# Reading a nanobody interface on a bacterial imine deaminase

The starting design was a 124-residue nanobody that sat with its CDR2 and CDR3 loops against helices and adjoining loops of its target, a bacterial reactive intermediate/imine deaminase. The structures and binding effects described here were all model predictions, so experiments might show something different.

Target sequence: MKKLIHTDHAPKALGPYSQAVLDGDTLFLSGQIGIEAETGKFVEGGVEAQTHRVLKNIAAVLEAAAMGMENIVKTTIYLASMEDFQKVNEIYSRYFVKNPPARATVEVARLPLGALVEIEAIARK

Starting nanobody: EVQLVESGGRLVRTGGSLRLSCAASGFTDDIILSGWFRQAPGKEREVVAAIDSLAELTWHADFVKGRFTISRDNAKNTVYLQMNSLKPEDTAVYYCAANTVLLSIRSEESYDYWGQGTQVTVSS

Backbone model:
């Protein structure tokens, strides 16, 4: 049975999507960009700050589903520039300490609203 | 040596207030998870409130929402539990717990370090 997940601690869904959808034991999280929930604006500090914000947003959505980062089984990282890979990877590693998820990383032509990084995730209980 | 030391547990009357403190020492890494758990006689230990300092999240169990508030003073490396509107069913040993890695804040298994506990007794 499909359940929509919502939290005020992550950016509001501004379109035809949910922050996450729980179907059985599997949580499908929408991609997150480096926007603060309370202001709706990008954090200052470039890709490093945006990566932290993305991962904090993901953590907030997981908490709303009573899950943590250790429940993530898959991530996909979308970069505006592959030159940012090492910076993003260093920060990412702080959030995935035990049993890190499967991962893909790709460079894309553009990200929403000019974001430098977007990360989507799939989590499991 | 890594230590978590709770203080502030005592006897209080129904409707009263109490603040618990948990002082951390001996940690070489930043504390990421901080939590308060409680165990009443004959019951399983349960999470009361928690802070995730990396993701900047705070959580409180429904049975204490609006009455208890967890907070942290980074300068003193101390975590607090402000307990208001106390009820007899809040009587328990309260434990401080922590970890230096990011894991689920509600799960007891996420916390590698534990204090010895402090007794809170709420009288009718």
């Amino acid at each position: 049975m499909k359940k929509l997940i919502h939290t005020d601690h992550a950016p509001k869904a501004l379109g035809p999507y949910s922050q996450a959808v729980l179907d059985g034991d599997t949580l499908f999280l929408s991609g997150q960009i480096g926007i603060e929930a309370e202001t709706g604006k990008f954090v200052e500090g470039g890709v490093e700050a945006q990566t932290h914000r993305v991962l904090k947003n993901i953590a907030a959505v997981l908490e709303a589903a009573a899950m943590g980062m250790e429940n993530i089984v898959k991530t996909t990282i979308y970069l505006a520039s592959m030159e940012d890979f090492q910076k993003v990877n260093e920060i990412y590693s702080r959030y995935f300490v035990k049993n890190p998820p499967a991962r893909a990383t790709v460079e894309v032509a553009r990200l929403p609203l000019g974001a430098l990084v977007e990360i989507e995730a799939i989590a499991r209980k | 040596e890594v230590q978590l030391v709770e203080s502030g547990g005592r006897l209080v009357r129904t409707g009263g207030s109490l603040r618990l403190s948990c002082a951390a020492s001996g940690f070489t890494d930043d504390i990421i998870l901080s939590g308060w758990f409680r165990q009443a006689p004959g019951k399983e230990r349960e999470v009361v409130a928690a802070i995730d300092s990396l993701a900047e999240l705070t959580w409180h169990a429904d049975f204490v929402k609006g009455r208890f508030t967890i907070s942290r003073d980074n300068a003193k490396n101390t975590v607090y539990l402000q307990m208001n509107s106390l009820k007899p069913e809040d009587t328990a040993v309260y434990y401080c717990a922590a970890n230096t890695v990011l894991l689920s804040i509600r799960s007891e298994e996420s916390y590698d370090y534990w204090g010895q506990g402090t007794q809170v007794t709420v009288s009718s």

Numbering runs sequentially along each chain, without an antibody scheme. In CDR2, Leu54 lay against target Arg94 and Tyr95, while Glu56, Leu57 and Trp59 followed the target helix carrying Lys56 and Glu63. CDR3 residues 101 to 106 stretched from target Val97, past Met69 and Glu70, back to Glu63. Each step was compared with the best design so far, called the reference, and every swap was on the binder.

## Around target Glu63 and Glu70

Step 1 changed leucine 57 to asparagine and isoleucine 105 to valine. Leu57 had rested on target Ala59, Ala60 and Glu63, and Ile105 on that same glutamate. With these swaps applied, predicted binding went down sharply, and the model found no reliable pose. A polar amide may have been a poor cover for the alanines, although the shorter valine could also have contributed.

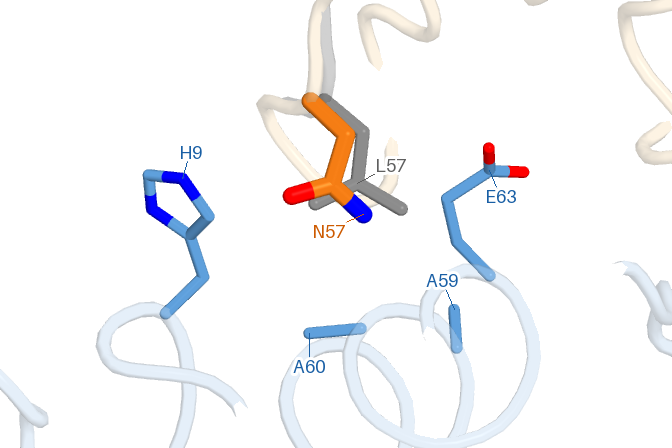
Leucine 57 to asparagine near target Ala59, Ala60 and Glu63, with the old side chain gray, the new one orange and target residues blue. These views use one predicted model apiece and draw its polar contacts as dashes; only those that persist from model to model count as bonds in the text.

Step 2 changed arginine 106 to glutamate and serine 110 to glycine. Arg106 had formed a salt bridge with target Glu63, hydrogen bonded to its backbone and touched Ala66, while Ser110 only grazed target Glu70. The pair likely disfavored complex formation, and strongly. No dependable arrangement emerged. Replacing an attractive charge pair with neighboring acids was the most plausible cause, though the glycine was not tested separately.

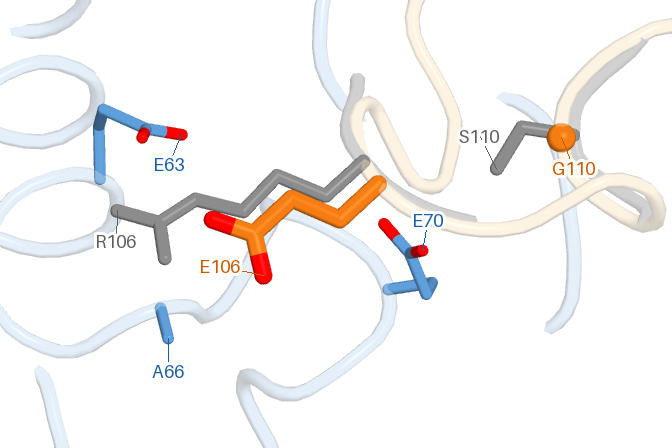
Arginine 106 to glutamate and serine 110 to glycine, overlaid on the reference pose beside target Glu63, Ala66 and Glu70.

Step 3 changed valine 101 to glutamate and serine 104 to threonine. Val101 had touched target Val97, and Ser104 had made a backbone hydrogen bond to target Glu70. This variant probably bound much worse, according to the model, which could not place it with confidence. A charge beside the nonpolar valine may have been costly, or threonine's branching may have strained the loop.

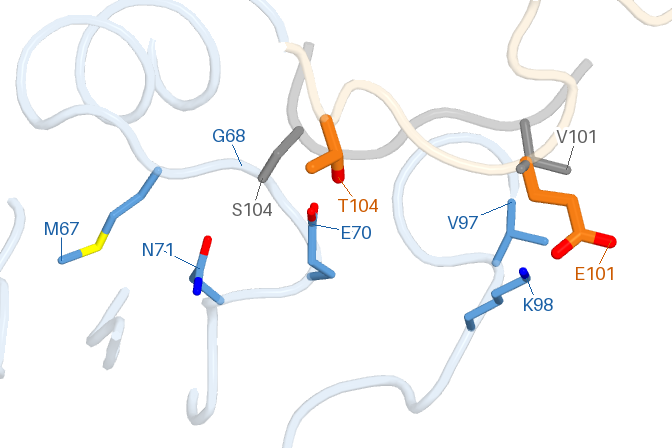
Valine 101 to glutamate and serine 104 to threonine, overlaid on the reference pose near target Gly68, Glu70, Val97 and Lys98.

## The Tyr95 patch and the neighboring target loop

Step 4 changed leucine 54 to phenylalanine, glutamate 56 to glycine and leucine 102 to phenylalanine. On the target, Leu54 had contacted Arg94 and Tyr95, Glu56 had formed a salt bridge with Lys56, and Leu102 had contacted Met69 and Tyr95. Once these swaps were made, the modelled interaction was badly undermined and the pose became uncertain. The missing salt bridge and crowding by the new rings were both reasonable suspects.

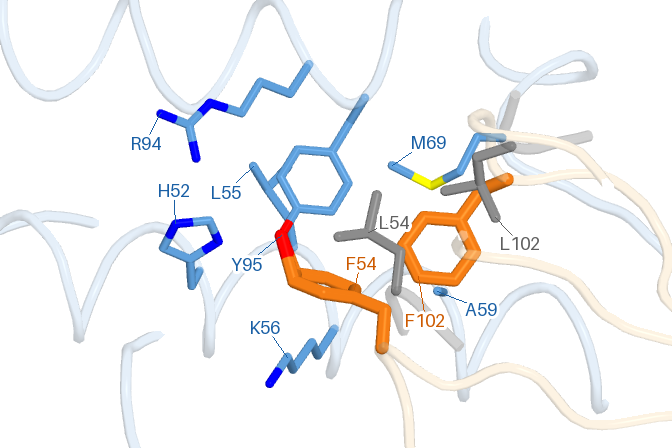
Leucine 54 to phenylalanine and leucine 102 to phenylalanine among target Lys56, Met69, Arg94 and Tyr95.

Step 5 changed leucine 54 to glutamine, leucine 57 to methionine and leucine 102 to tryptophan. Leu54 and Leu102 had shared target Tyr95, and Leu57 had covered target Ala59 and Ala60. The variant lost a great deal of predicted affinity, with no trustworthy contacts to inspect. Changing polarity, shape and bulk together may have spoiled the fit of the compact leucines.

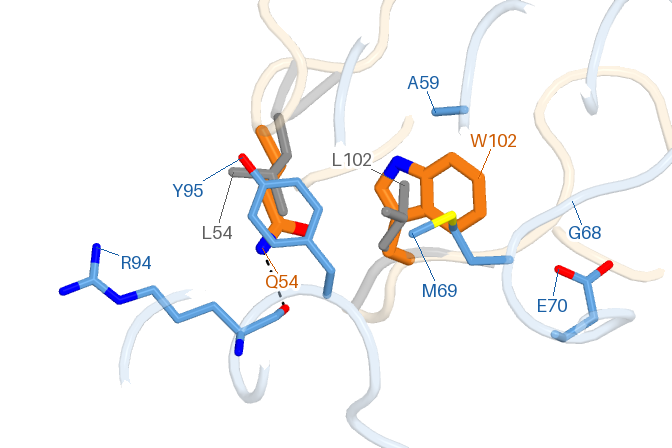
Leucine 54 to glutamine and leucine 102 to tryptophan near target Ala59, Met69, Arg94 and Tyr95.

Step 6 changed only serine 104 to asparagine, at the backbone hydrogen bond to target Glu70. With this modification, computed affinity held about steady. Asn104 kept that bond, added another to the backbone of target Ala66, and lay against target Met67 and Gly68. The extra contacts brought no clear benefit, perhaps because stripping water from the amide offset them. The starting design remained the reference.

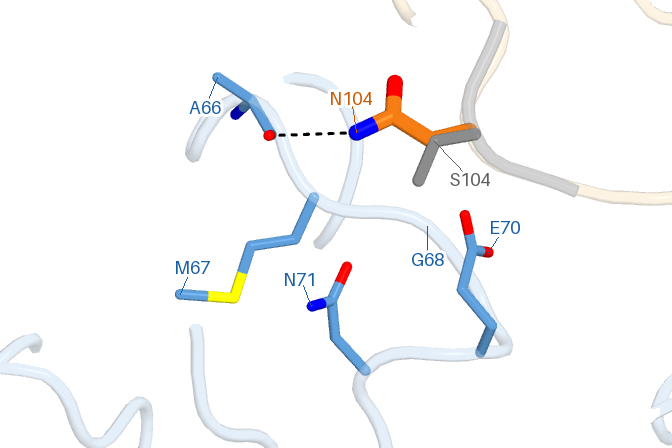
Serine 104 to asparagine beside target Ala66, Met67, Gly68 and Glu70.

Step 7 changed leucine 54 to tryptophan and leucine 103 to aspartate. Leu54 had leaned on target Arg94 and Tyr95, and Leu103 on target Glu70. When both swaps were applied, expected binding dropped steeply, and no convincing complex formed in the model. The aspartate could have repelled Glu70, and the indole could have been too large for its site.

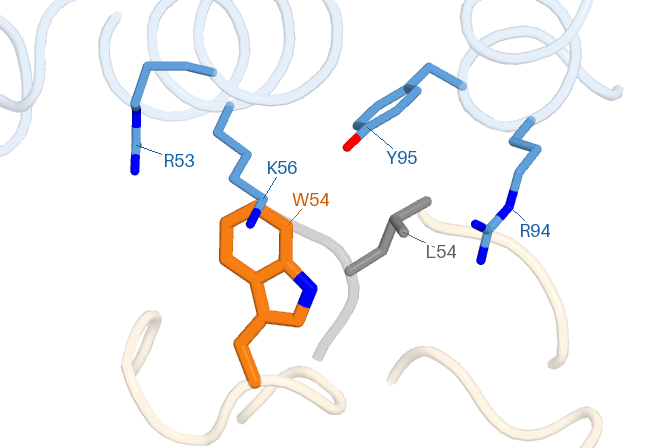
Leucine 54 to tryptophan, overlaid on the reference pose near target Arg53, Lys56, Arg94 and Tyr95.

Step 8 changed leucine 103 to serine alone, replacing the side chain that lay along target Glu70. The swap likely disfavored complex formation, and it left the pose unresolved. Since nothing else changed, the loss could be assigned to this position. Leucine may have covered the nonpolar stem of the glutamate or supported the shape of CDR3 in a way that a small polar residue could not.

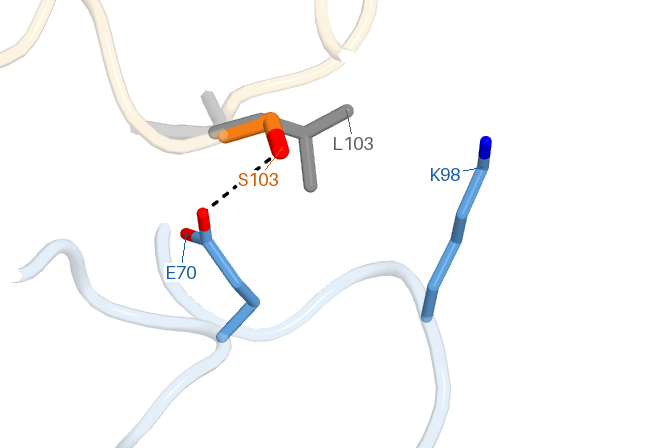
Leucine 103 to serine near target Glu70 and Lys98.

Step 9 changed valine 101 to glycine, leucine 102 to valine and serine 104 to asparagine. Their target partners had been Val97 for Val101, Met69 and Tyr95 for Leu102, and Glu70 for Ser104. The variant was predicted to bind far worse and had no settled placement. Asparagine alone had been tolerated, so suspicion fell on the trimming of nonpolar surface at 101 and 102, or on glycine's flexibility.

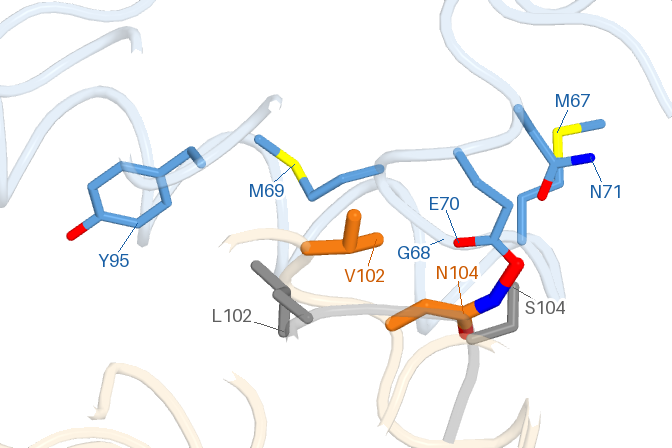
Leucine 102 to valine and serine 104 to asparagine near target Gly68, Met69, Glu70 and Tyr95.

## The span from target Glu63 to Lys98

Step 10 changed isoleucine 105 to leucine, where the old side chain had touched target Glu63. Once this swap was made, the predicted interaction was strengthened, and the variant became the reference. Leu105 touched the same glutamate, so the contacts did not explain the gain. Moving the branch point away from the backbone may have eased the loop's conformation.

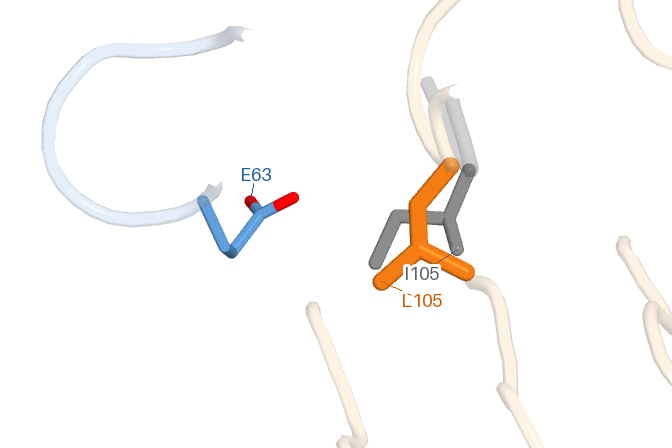
Isoleucine 105 to leucine beside target Glu63.

Step 11 changed leucine 102 to proline and serine 104 to asparagine. In the current reference, Leu102 contacted target Met69, and Ser104 still made its backbone bond to target Glu70. The variant gained predicted affinity, and both swaps were carried forward with Leu105.

Pro102 now sat against target Tyr95 and Val97, while Asn104 repeated its contacts from step 6. Proline may have stiffened the loop in a useful shape while still offering a nonpolar surface. The earlier neutral result for asparagine pointed toward the proline or the combination, but proline was never tried alone.

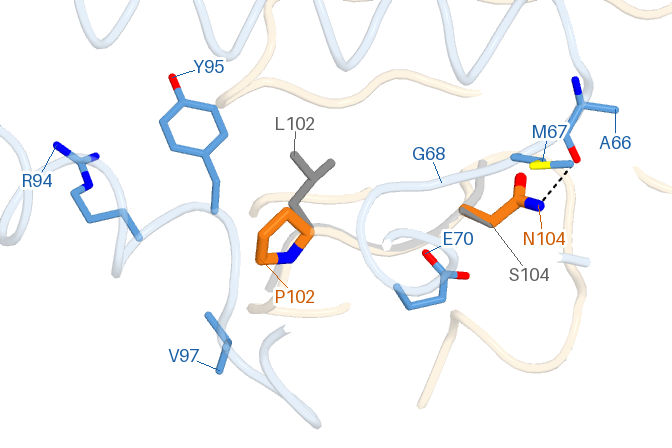
Leucine 102 to proline and serine 104 to asparagine with target Ala66, Met67, Gly68, Glu70, Tyr95 and Val97.

Step 12 changed alanine 55 to glycine, asparagine 104 to serine and arginine 106 to isoleucine. Ala55 had only brushed target Lys56 and Ala59, Asn104 had lined the target loop from Ala66 to Gly68, and Arg106 had paired with target Glu63. With the binder modified this way, computed affinity fell heavily and the docking became unreliable. Serine had served at 104 before, so losing arginine's charge and hydrogen bonding seemed the likelier cause.

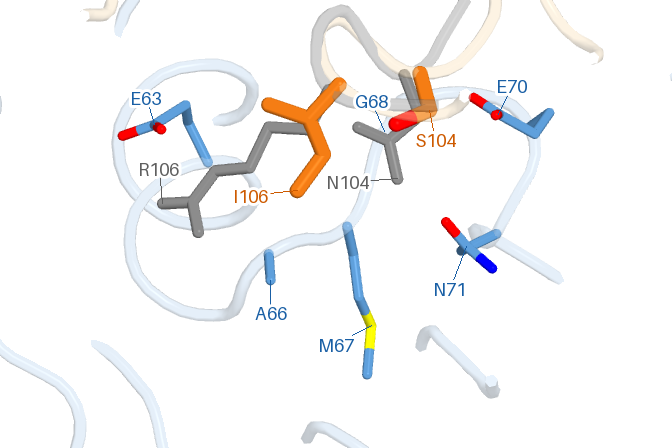
Asparagine 104 to serine and arginine 106 to isoleucine, overlaid on the reference pose by target Glu63, Ala66, Gly68 and Glu70.

Step 13 changed alanine 55 to glutamine, tryptophan 59 to asparagine and arginine 106 to methionine. Ala55 had made little contact, whereas Trp59 and Arg106 had both hydrogen bonded to target Glu63. With these swaps applied, predicted binding went far down, leaving no credible pose. Methionine kept much of arginine's length without its charge, which again suggested a role for the salt bridge, though the other swaps could have shared the blame.

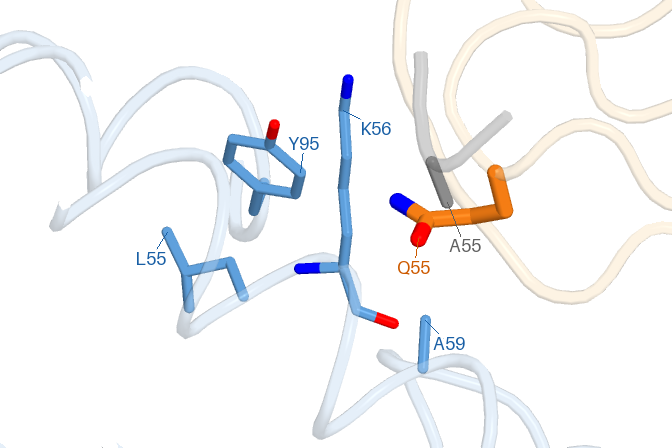
Alanine 55 to glutamine near target Leu55, Lys56, Ala59 and Tyr95.

Step 14 changed serine 53 to threonine, valine 101 to tyrosine and asparagine 104 to tyrosine. Ser53 had no consistent partner, Val101 had touched target Val97, and Asn104 had contacted target Ala66 to Gly68 and Glu70. Together the swaps likely favored complex formation, and all three entered the reference.

Tyr101 reached target Lys98 as well as Val97. Tyr104 covered target Ala66, Met67 and Gly68, keeping the backbone bond to Glu70 but giving up the one to Ala66. Thr53 still made no lasting contact. Broad rings plausibly suited these target loops, although no swap could be credited individually. Elsewhere, Trp59 let go of target Glu63 and Pro102 of target Val97, suggesting that those contacts were dispensable here.

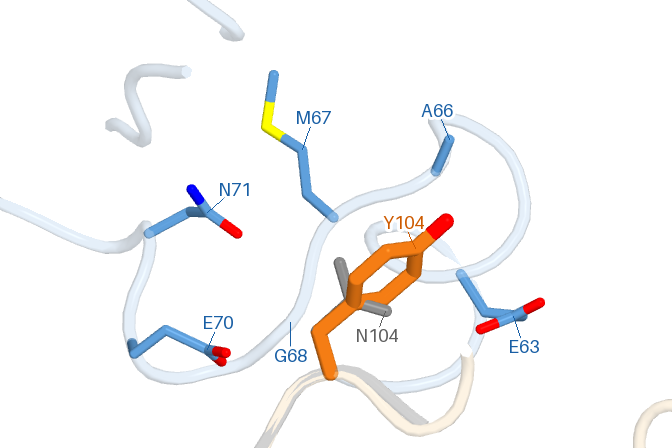
Asparagine 104 to tyrosine beside target Ala66, Met67, Gly68 and Glu70.

## The basic patch at target Arg53 and Lys56

Step 15 changed leucine 54 to tryptophan and glutamate 56 to tryptophan. Leu54 had remained on target Arg94 and Tyr95, and Glu56 by now formed salt bridges with target Arg53 and Lys56. The variant probably bound much worse, going by the prediction, and its position was poorly defined. The large rings may have crowded the site while leaving the target's positive charges without their partner.

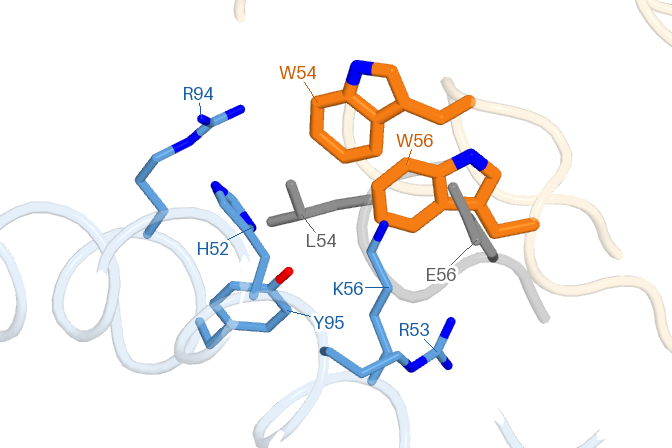
Leucine 54 to tryptophan and glutamate 56 to tryptophan, overlaid on the reference pose near target Arg53, Lys56, Arg94 and Tyr95.

Step 16 changed glutamate 56 to tyrosine and tyrosine 104 to glutamate. Glu56 had paired with target Arg53 and Lys56, and Tyr104 had covered the target loop just before Glu70. Once these swaps were made, the modelled interaction was severely undermined, with no secure pose. The lost salt bridges could have been responsible, as could the exchange of a ring for an acid near target Glu70.

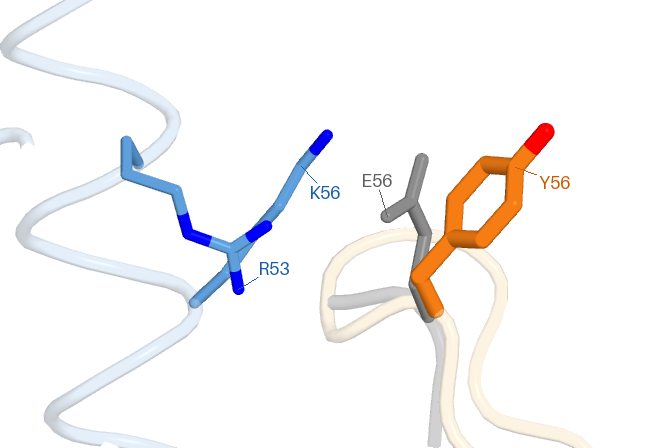
Glutamate 56 to tyrosine, overlaid on the reference pose beside target Arg53 and Lys56.

## The interface as a whole

The best design came from step 14. It had a confidently modelled interface and was predicted to be far better than the start. It carried serine 53 to threonine, valine 101 to tyrosine, leucine 102 to proline, serine 104 to tyrosine and isoleucine 105 to leucine.

Final nanobody: EVQLVESGGRLVRTGGSLRLSCAASGFTDDIILSGWFRQAPGKEREVVAAIDTLAELTWHADFVKGRFTISRDNAKNTVYLQMNSLKPEDTAVYYCAANTYPLYLRSEESYDYWGQGTQVTVSS

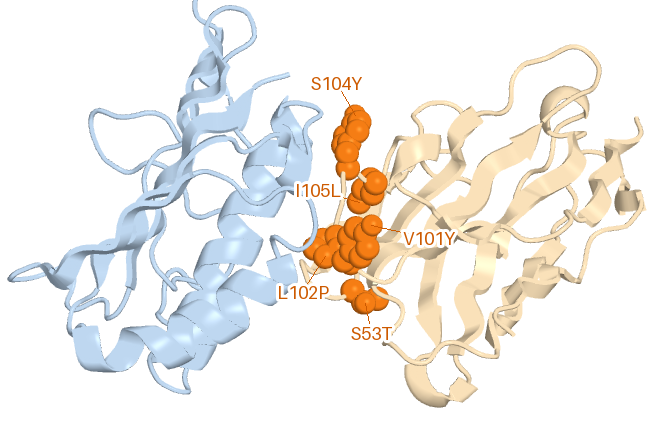
The whole final complex, with the target pale blue, the binder pale orange and side chains that differ from the start as orange spheres.

The predictions favored a binder with complementary charges along the target helix: an acid at 56 for target Arg53 and Lys56, and arginine at 106 for target Glu63. They also favored keeping leucines at 54 against target Arg94 and Tyr95, at 57 over target Ala59 and Ala60, and at 103 along target Glu70. Of these positions, only 103 was tested alone.

In CDR3, the preferred combination placed tyrosines at 101 and 104 over the target's loops and proline at 102 against target Tyr95, with the backbone bond from 104 to target Glu70 intact. Leucine was favored over isoleucine at 105, though it showed no steady contact in the final complex.

The predictions argued against shrinking Leu103 to serine. Less certainly, because the swaps came in groups, they also argued against acids at 101, 103, 104 or 106, aromatic bulk at 54, 56 or 102, and removing the charge from either Glu56 or Arg106.